The target is a DUF1697 domain-containing protein from an unclassified Microbacterium, and the sequence used may be just one domain of it. The site combines part of a helical face with neighbouring loops and a second helical stretch. The binder is a nanobody, numbered sequentially along its chain rather than by an antibody scheme.

Target sequence: MRQVVFLRNVNQGQRGHPSTADILSAFADAGYPDAATYRSNGTVVVDAEIDDEGVADVVAALAVRSGEERSALRLPMAELSVIVRRFGDEPARRELTVHAAGAVAADDPRLRSDAERWGCRVLGAGDGWVVSAHDRDEGVSATPALEQFTGMPATSRGLRTIVGLVNRFGD

Starting nanobody: EVQLVESGGGLVQAGGSLRLSCVASGIDIKFRILAWYRQPPGNERDWVATIYFDWTVYADSVKGRFTVSRDNAKNTLYLQMNSLEPEDTATYYCWDFDSSIWGQGTLVTVSS

Co-folded model of the target and the binder:
């Protein structure tokens, strides 16, 4: 079953950041030789099941090749396809946040309050993800709200990127 | 079997510092999401900080004053607490996400 890995804090090719080749080699070293990157922000498609130990192996291999550990989160491609079906018709000003906690309730008053402090309105949630709408095109993210609410790692991608990802790699 | 053992708690004056330790066995902390929580007297357990590889995150109430870190060779998690205030008085626990195992806790008392 196809998985998508979201490396945190990666701008491929910038000084101090892994190159695309570094990323693909790290996945191959960890046992995922068919991995493919999407764009330059550390979004990687893996045509295999990858568990927590697999993610840890990738992170370790990447640290060897690029000099820094980069945390990673993942979702099944099938779940991303569901997200795109539900929210992808209006991708502007929307963001997918992936997090390490389990399911969160989209209508939880504390989560909504935390998101509003960051200019975000929660539209939906599932196991390991939240979709939010933003009042501005830049300078806002739901990541800090999710990190405070869950106490767990979180990372975000614009929903336009997710739509493109699913269109290219979905099935 | 997973075990987490906290130490380093004690009595400290407001404005002071302490470093807490959590020694792990039965897991390799290098690969784990680990956290510090605290339970003030008579209150619920509150999240303090989490570490996973290069990622750290802090509760707003401790940001800038507390630092979570680890020593993978010693399989030990640390919490450096600076600029302590009386409201930091609590029993501090380390916690492993995957196993849901808590340590036994170490008491920190901050006097005014």
């Amino acid at each position: 079953m196809r998985q998508v890995v979201f490396l945190r804090n990666v701008n491929q090719g910038q000084r101090g950041h892994p190159s695309t080749a570094d990323i693909l080699s790290a996945f191959a070293d960890a046992g995922y030789p068919d991995a493919a990157t999407y764009r330059s922000n550390g979004t990687v498609v893996v045509d295999a099941e990858i568990d927590d130990e697999g993610v840890a192996d990738v992170v370790a291999a990447l640290a060897v090749r690029s000099g820094e550990e980069r945390s990673a989160l993942r979702l099944p491609m099938a779940e991303l396809s569901v997200i795109v079906r539900r929210f992808g018709d209006e991708p502007a000003r929307r963001e997918l946040t992936v997090h390490a906690a389990g399911a969160v309730a989209a209508d939880d008053p504390r989560l909504r309050s935390d998101a509003e402090r960051w200019g975000c309105r929660v539209l939906g949630a599932g196991d390991g993800w939240v979709v939010s709408a933003h009042d501005r095109d830049e300078g806002v993210s739901a990541t800090p709200a999710l990190e405070q609410f869950t106490g767990m790692p979180a990372t975000s991608r614009g929903l336009r990127t997710i739509v493109g990802l699913v269109n290219r790699f979905g099935d | 079997e997973v075990q987490l053992v906290e130490s380093g708690g004690g009595l400290v004056q407001a404005g002071g510092s302490l470093r807490l330790s959590c020694v792990a066995s039965g897991i390799d902390i290098k690969f784990r999401i680990l956290a510090w929580y605290r339970q003030p007297p008579g209150n619920e357990r509150d999240w303090v900080a989490t570490i996973y590889f290069d990622w750290t995150v802090y509760a707003d109430s401790v940001k800038g004053r507390f630092t979570v870190s680890r020593d993978n060779a010693k399989n030990t998690l640390y919490l450096q607490m600076n600029s302590l205030e009386p409201e930091d008085t609590a029993t501090y626990y380390c916690w492993d996400f995957d196993s849901s195992i808590w340590g036994q806790g170490t008491l920190v008392t901050v006097s005014s």

All the structures and outcomes here are computed, and none has been tested at the bench.

In the starting model, the binder's CDR2 does much of the work. Tyr52, Phe53 and Asp54 gather around the target's Glu69 to Ser71 loop, Trp55 lies against the target's Arg8, Glu147, Met152 and Pro153, and Thr50 hydrogen-bonds to the backbone of its Gly151. From CDR1, Phe31 touches the target's Ala56, and from CDR3, Phe97 touches its Met152. This design is the first running best, and every mutation is made in the binder.

Asp54Glu, in CDR2, gives a poorer predicted binder. The aspartate rests against the target's Glu69 and hydrogen-bonds to the backbone of Ser71, whereas the glutamate variant cannot be placed with confidence. The charge is unchanged, so the extra methylene may be what fits badly.

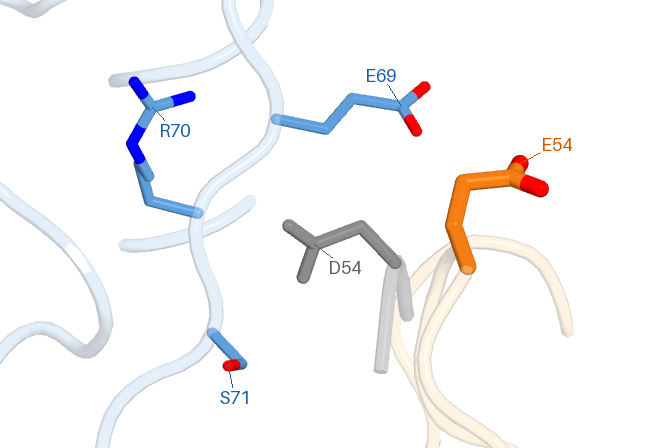
Asp54Glu beside the target's Glu69, Arg70 and Ser71, with the old side chain in gray, the new one in orange and target residues in blue. Here and below, any dashes link polar atoms that lie close in one sampled model; some don't hold up in repeat predictions, and the text doesn't count them.

Lys30Arg, in CDR1, performs about the same in silico. The lysine has no steady partner, and the arginine only grazes the target's Glu69. Small shifts elsewhere, such as the binder's Phe31 moving from the target's Ala56 to Ala60, bring no net gain, and Lys30 stays.

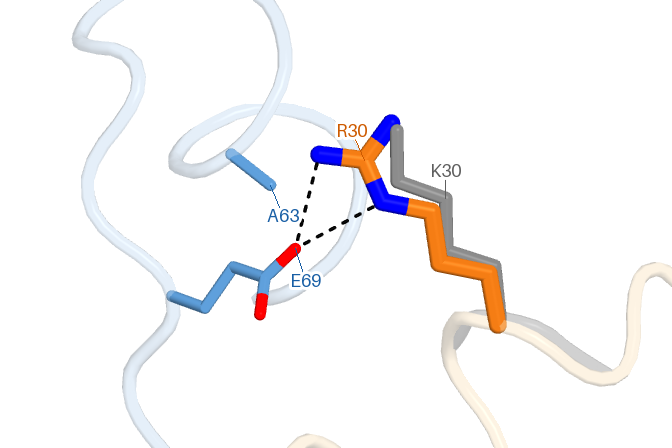
Lys30Arg near the target's Ala63 and Glu69, with the old binder laid onto the new pose.

With Asp54Lys, the modelled interface deteriorates sharply. A positive charge might seem a natural partner for the target's Glu69, but the aspartate's contacts give way to no reliable pose at all. As glutamate also fails, I suspect a long, flexible side chain is awkward here whatever its charge.

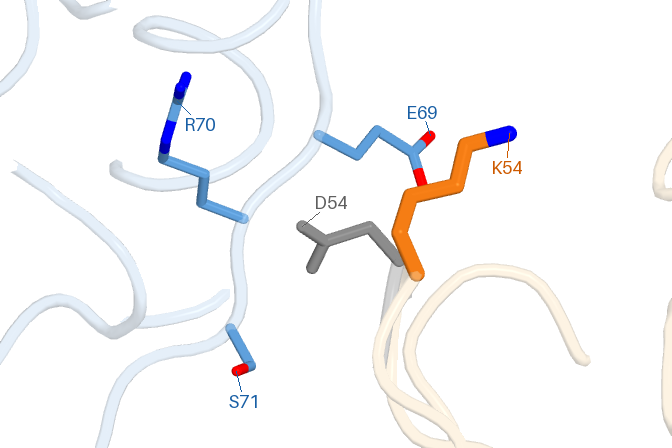
Asp54Lys with the target's Glu69, Arg70 and Ser71.

Phe97Arg, in CDR3, outperforms the running best in silico. The phenylalanine only leans on the target's Met152. Arginine forms a salt bridge with the target's Asp52, lies along Ala100 and hydrogen-bonds to that residue's backbone. Its long stem and polar tip seem to suit a spot offering both a small nonpolar surface and polar partners. Arg97 is carried forward.

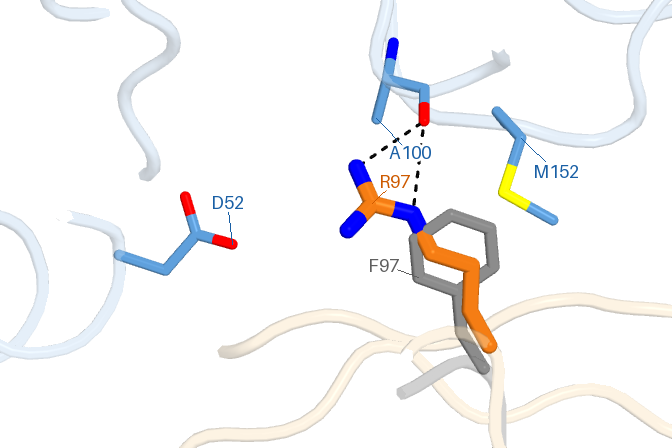
Phe97Arg among the target's Asp52, Ala100 and Met152.

Arg97Gln is inferior by the score. Glutamine keeps the hydrogen bond to the target's Ala100 backbone, but loses the Asp52 salt bridge and settles against Met152 instead of Ala100. The binder's Asp54 also lets go of the target's Ser71. The Ala100 hydrogen bond alone is apparently not enough.

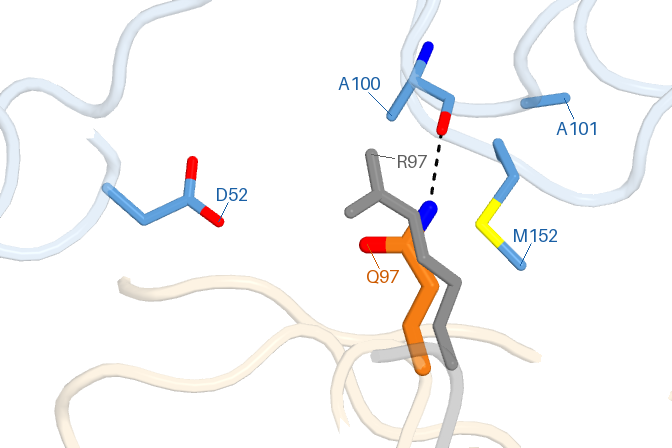
Arg97Gln with the target's Asp52, Ala100, Ala101 and Met152.

The variant combining Trp55Arg, Val57Asp and Arg97Phe is a far poorer predicted binder. It has no dependable pose, so I can only reason from what is removed: the broad tryptophan contact, the valine against the target's Glu147, and the Arg97 interactions. Arg55 could end up near the target's Arg8 and Asp57 near Glu147, both like-charge pairings, but the blame cannot be divided.

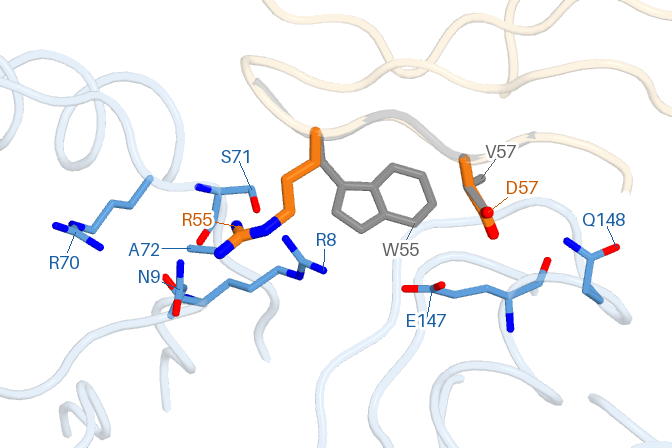
Trp55Arg and Val57Asp laid onto the earlier design's pose, near the target's Arg8, Asn9, Arg70 to Ala72, Glu147 and Gln148.

Lys30Arg, now alongside Arg97, leaves the score essentially unchanged. Once more the arginine just brushes the target's Glu69 where lysine had no lasting contact, and it is not kept.

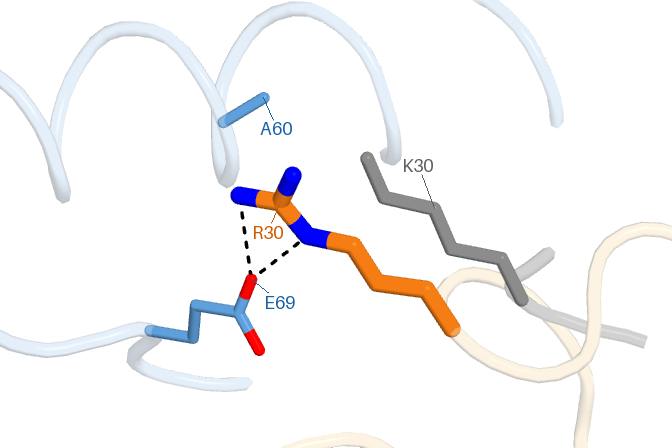
Lys30Arg near the target's Ala60 and Glu69.

Asp54His comes out level with the running best in silico. Histidine gives up the aspartate's contact with the target's Arg70 and its hydrogen bond to the Ser71 backbone, but hydrogen-bonds to Glu69. That looks like an even trade, and suggests that a compact ring is tolerated where longer chains are not. Asp54 remains.

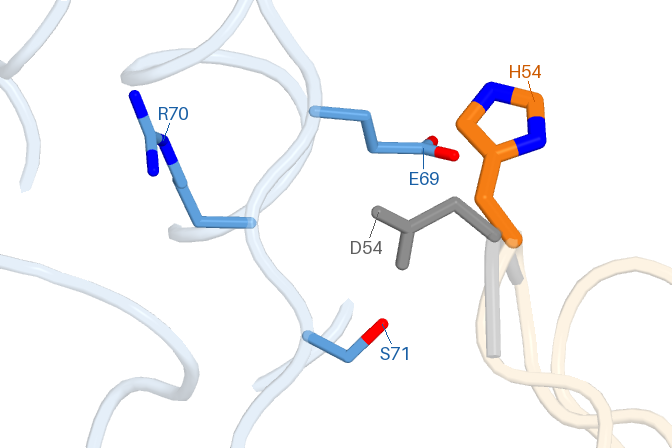
Asp54His beside the target's Glu69, Arg70 and Ser71.

Thr50Leu, Phe53Leu and Trp55His together make the modelled interface deteriorate badly. The model no longer settles on a convincing arrangement. Leucine cannot supply the threonine's hydroxyl for the target's Gly151 backbone, and smaller side chains replace the phenylalanine over Ala56, Val59 and Glu69 and the tryptophan over Met152 and Pro153. Any of these CDR2 losses could matter.

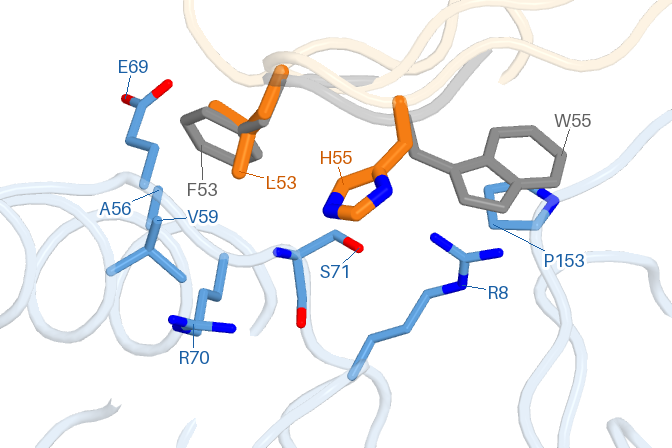
Trp55His and Phe53Leu laid onto the earlier design's pose, with the target's Arg8, Ala56, Val59, Glu69 to Ser71 and Pro153.

A variant carrying Ile33Phe, Tyr52Val and Arg97Phe underperforms by a wide margin in silico. In CDR1, Phe33 keeps the isoleucine's contacts with the target's Met152 and Pro153 and adds Ala100. Valine, however, hardly reaches Ser71 and Pro153, which the tyrosine covered, and Phe97 touches Asp52 and Ala100 without arginine's polar bonds. A new salt bridge from the binder's Lys30 to the target's Glu69 does not compensate. Phenylalanine at 97 is already known to trail arginine, but the other two mutations are not isolated.

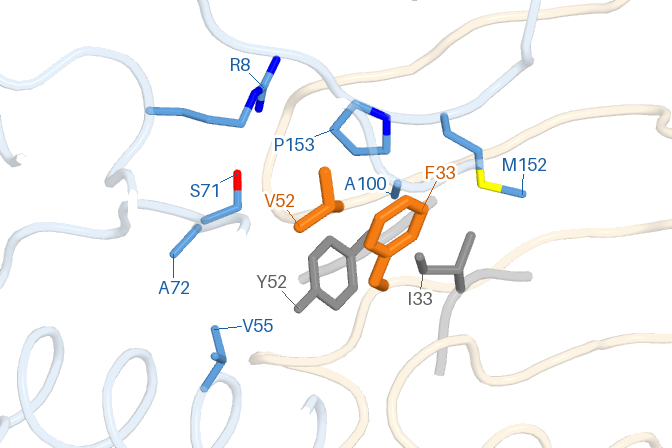
Ile33Phe and Tyr52Val with the target's Arg8, Val55, Ser71, Ala72, Ala100, Met152 and Pro153.

With Lys30Arg, Asp98Ile and Ser99Arg, the modelled interface improves. In CDR3, Asp98 sat close to the target's Asp52, like charge against like, whereas isoleucine nestles against Asp52 and Glu53. Arg99 forms a salt bridge to Glu53 where serine had no steady contact, and Arg30 now pairs with Glu69. The binder's Arg32 also reaches Glu53, and its Phe31 settles on Val59 and Ala60. Better charge matching with this acidic face is the likely reason. Lys30Arg alone was neutral, which points toward the CDR3 pair or the combination, and all three join the running best.

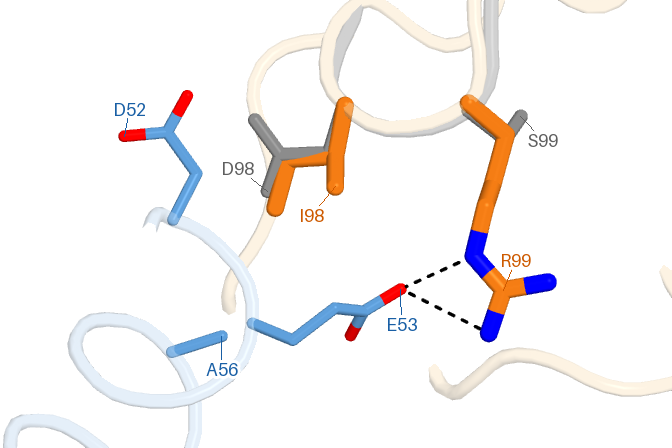
Asp98Ile and Ser99Arg against the target's Asp52, Glu53 and Ala56, with the old binder laid onto the new pose.

Arg97His is about as good a predicted binder as the running best. Histidine loses the salt bridge to the target's Asp52, yet both lies against Ala100 and hydrogen-bonds to its backbone. The salt bridge therefore seems dispensable, at least with the new charge pairs nearby. Arg97 is retained.

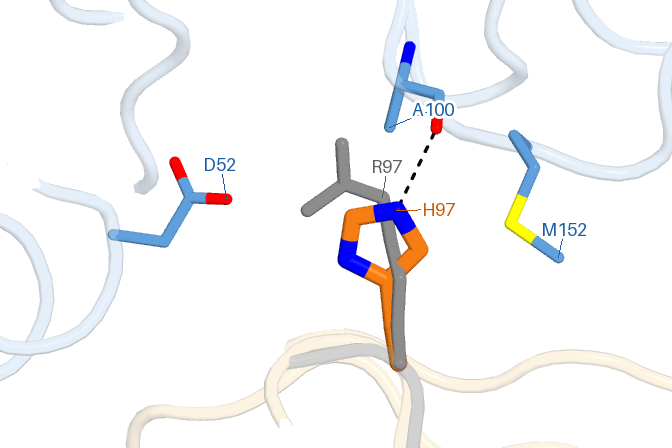
Arg97His with the target's Asp52, Ala100 and Met152.

Tyr52Leu, in CDR2, is superior by the score. Leucine keeps the tyrosine's contacts with the target's Ser71 and Pro153, while dropping a hydrogen bond that tyrosine makes in this background to the backbone of Ala72. The contacts do not explain the gain. Perhaps leucine fits more comfortably while still reaching surfaces that valine scarcely did. Leu52 is carried forward.

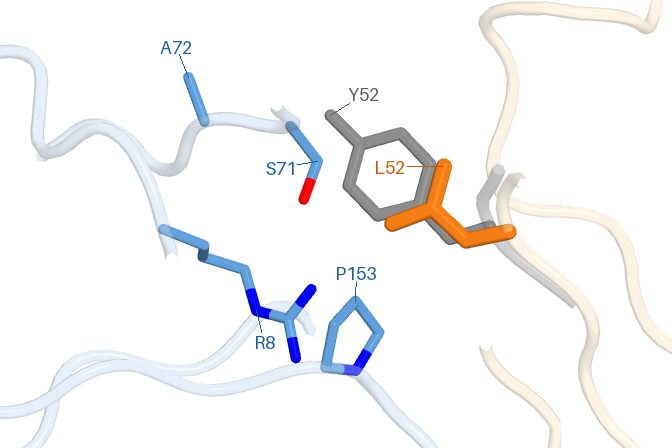
Tyr52Leu among the target's Arg8, Ser71, Ala72 and Pro153.

Trp55Glu gives a much poorer predicted binder. Tryptophan hydrogen-bonds to the target's Glu147 and covers that residue, Met152 and Pro153. Glutamate exchanges all this for a salt bridge with Arg8, and the binder's Thr50 and Val57 lose nearby contacts too. A charge pair appears to be no substitute for a broad ring with a hydrogen-bond donor.

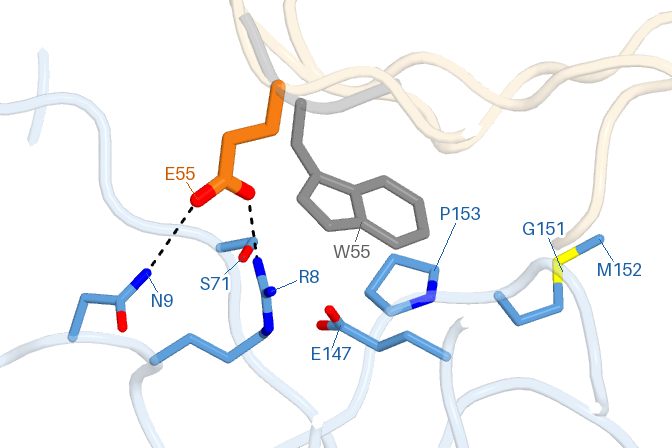
Trp55Glu with the target's Arg8, Asn9, Ser71, Glu147 and Gly151 to Pro153.

Arg30His, Phe53Ser and Ile98Pro, taken together, are far inferior by the score. His30 reduces the salt bridge with the target's Glu69 to a hydrogen bond and simple contact. Ser53 also hydrogen-bonds to Glu69, but abandons the surface from Val59 to the Glu69 to Ser71 loop that phenylalanine covered. Pro98 keeps Asp52 and loses Glu53. Lost packing is a plausible cause, though no one mutation can be singled out.

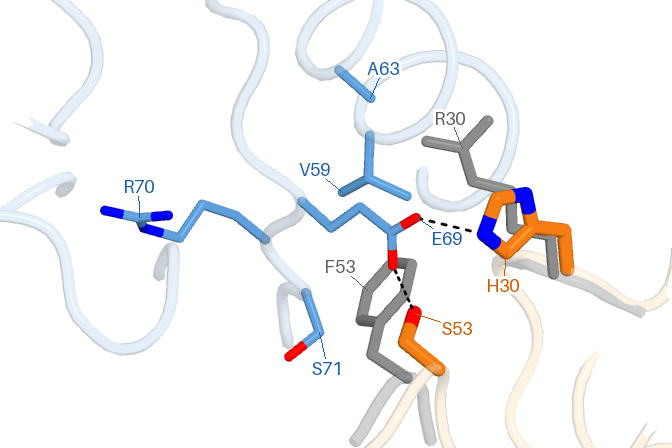
Phe53Ser and Arg30His with the target's Val59, Ala63 and Glu69 to Ser71.

The combination of Arg30Lys, Asp54Glu and Ile98Asp underperforms heavily in silico. Lysine preserves the salt bridge to the target's Glu69. Asp54 has no steady contact by this stage, but Glu54 brings its negative charge close to Glu69, and Asp98 replaces the isoleucine's packing with a carboxylate beside Asp52. Repulsion is the likely culprit, in unknown shares.

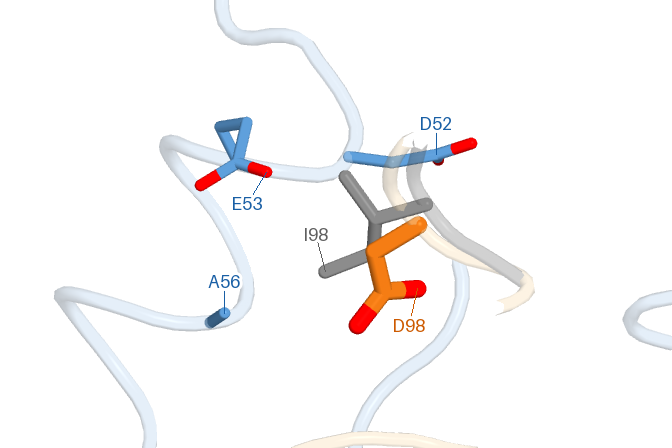
Ile98Asp facing the target's Asp52, Glu53 and Ala56.

On making Arg32Lys in CDR1, the modelled interface deteriorates. Arginine forms a salt bridge with the target's Glu53, while lysine merely skims Ala56, and the binder's Phe31 slips off Val59. The charge is the same, so arginine's reach and broad guanidinium group probably matter.

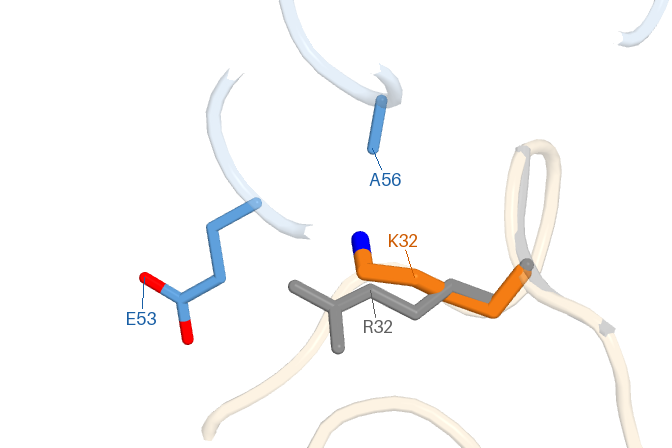
Arg32Lys near the target's Glu53 and Ala56.

Arg97Ser is a poorer predicted binder. Serine loses the target's Asp52 and Ala100 altogether and makes only glancing contact with Met152. Across this position, the residues that do best, arginine and histidine, both lie against Ala100 and hydrogen-bond to its backbone. Phenylalanine, glutamine and serine never do both, which may be what separates them.

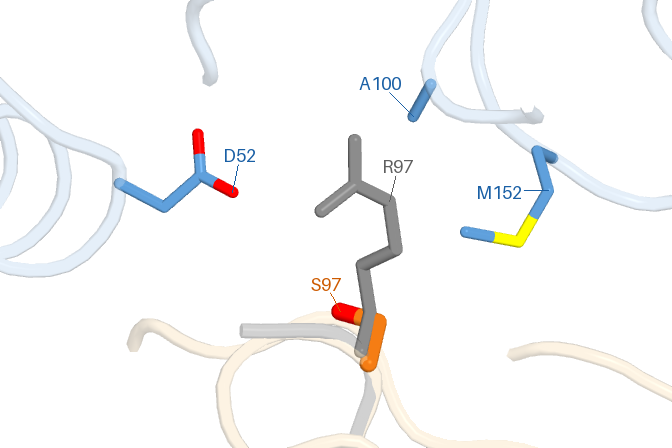
Arg97Ser with the target's Asp52, Ala100 and Met152.

The best design overall carries Lys30Arg, Tyr52Leu, Phe97Arg, Asp98Ile and Ser99Arg. It is a far better predicted binder than the start, and its interface is modelled with confidence.

Final nanobody: EVQLVESGGGLVQAGGSLRLSCVASGIDIRFRILAWYRQPPGNERDWVATILFDWTVYADSVKGRFTVSRDNAKNTLYLQMNSLEPEDTATYYCWDRIRSIWGQGTLVTVSS

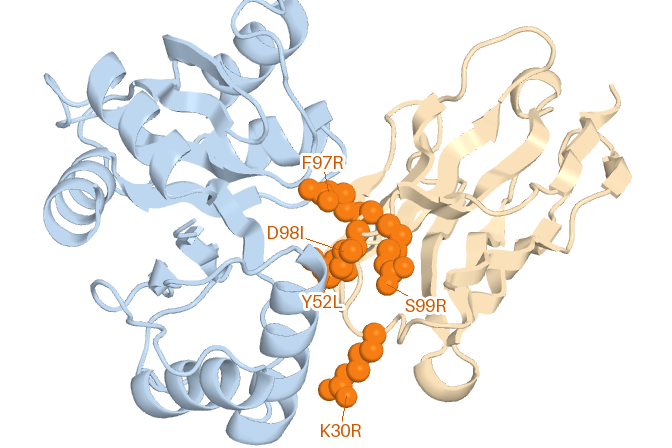
The whole final complex, with the target in pale blue, the binder in pale orange and the side chains that differ from the start as orange spheres.

For this target, the predictions favor a largely nonpolar CDR2 flanked by positive charge. The clearest requirement in CDR2 is Trp55, over the target's Glu147, Met152 and Pro153. Leucine is preferred to tyrosine at binder position 52, against Ser71 and Pro153. Phe53 over the target's Val59 and Glu69 to Ser71 loop, and Thr50 at its Gly151 backbone, look worth keeping, though they were only changed in groups.

On the acidic side, the predictions favor arginine at binder position 32 for the target's Glu53, and arginine or histidine at 97 to engage Ala100. They also favor, as a set, Ile98 against Asp52 and Glu53, Arg99 for Glu53 and Arg30 for Glu69, although lysine at 30 can make the same bridge. Binder position 54 accepts aspartate or histidine, but not glutamate or lysine. The things to avoid are an acidic residue at 98 beside the target's Asp52, shorter side chains that lose their reach at 32 or 97, and trading broad aromatic contact for an isolated polar bond.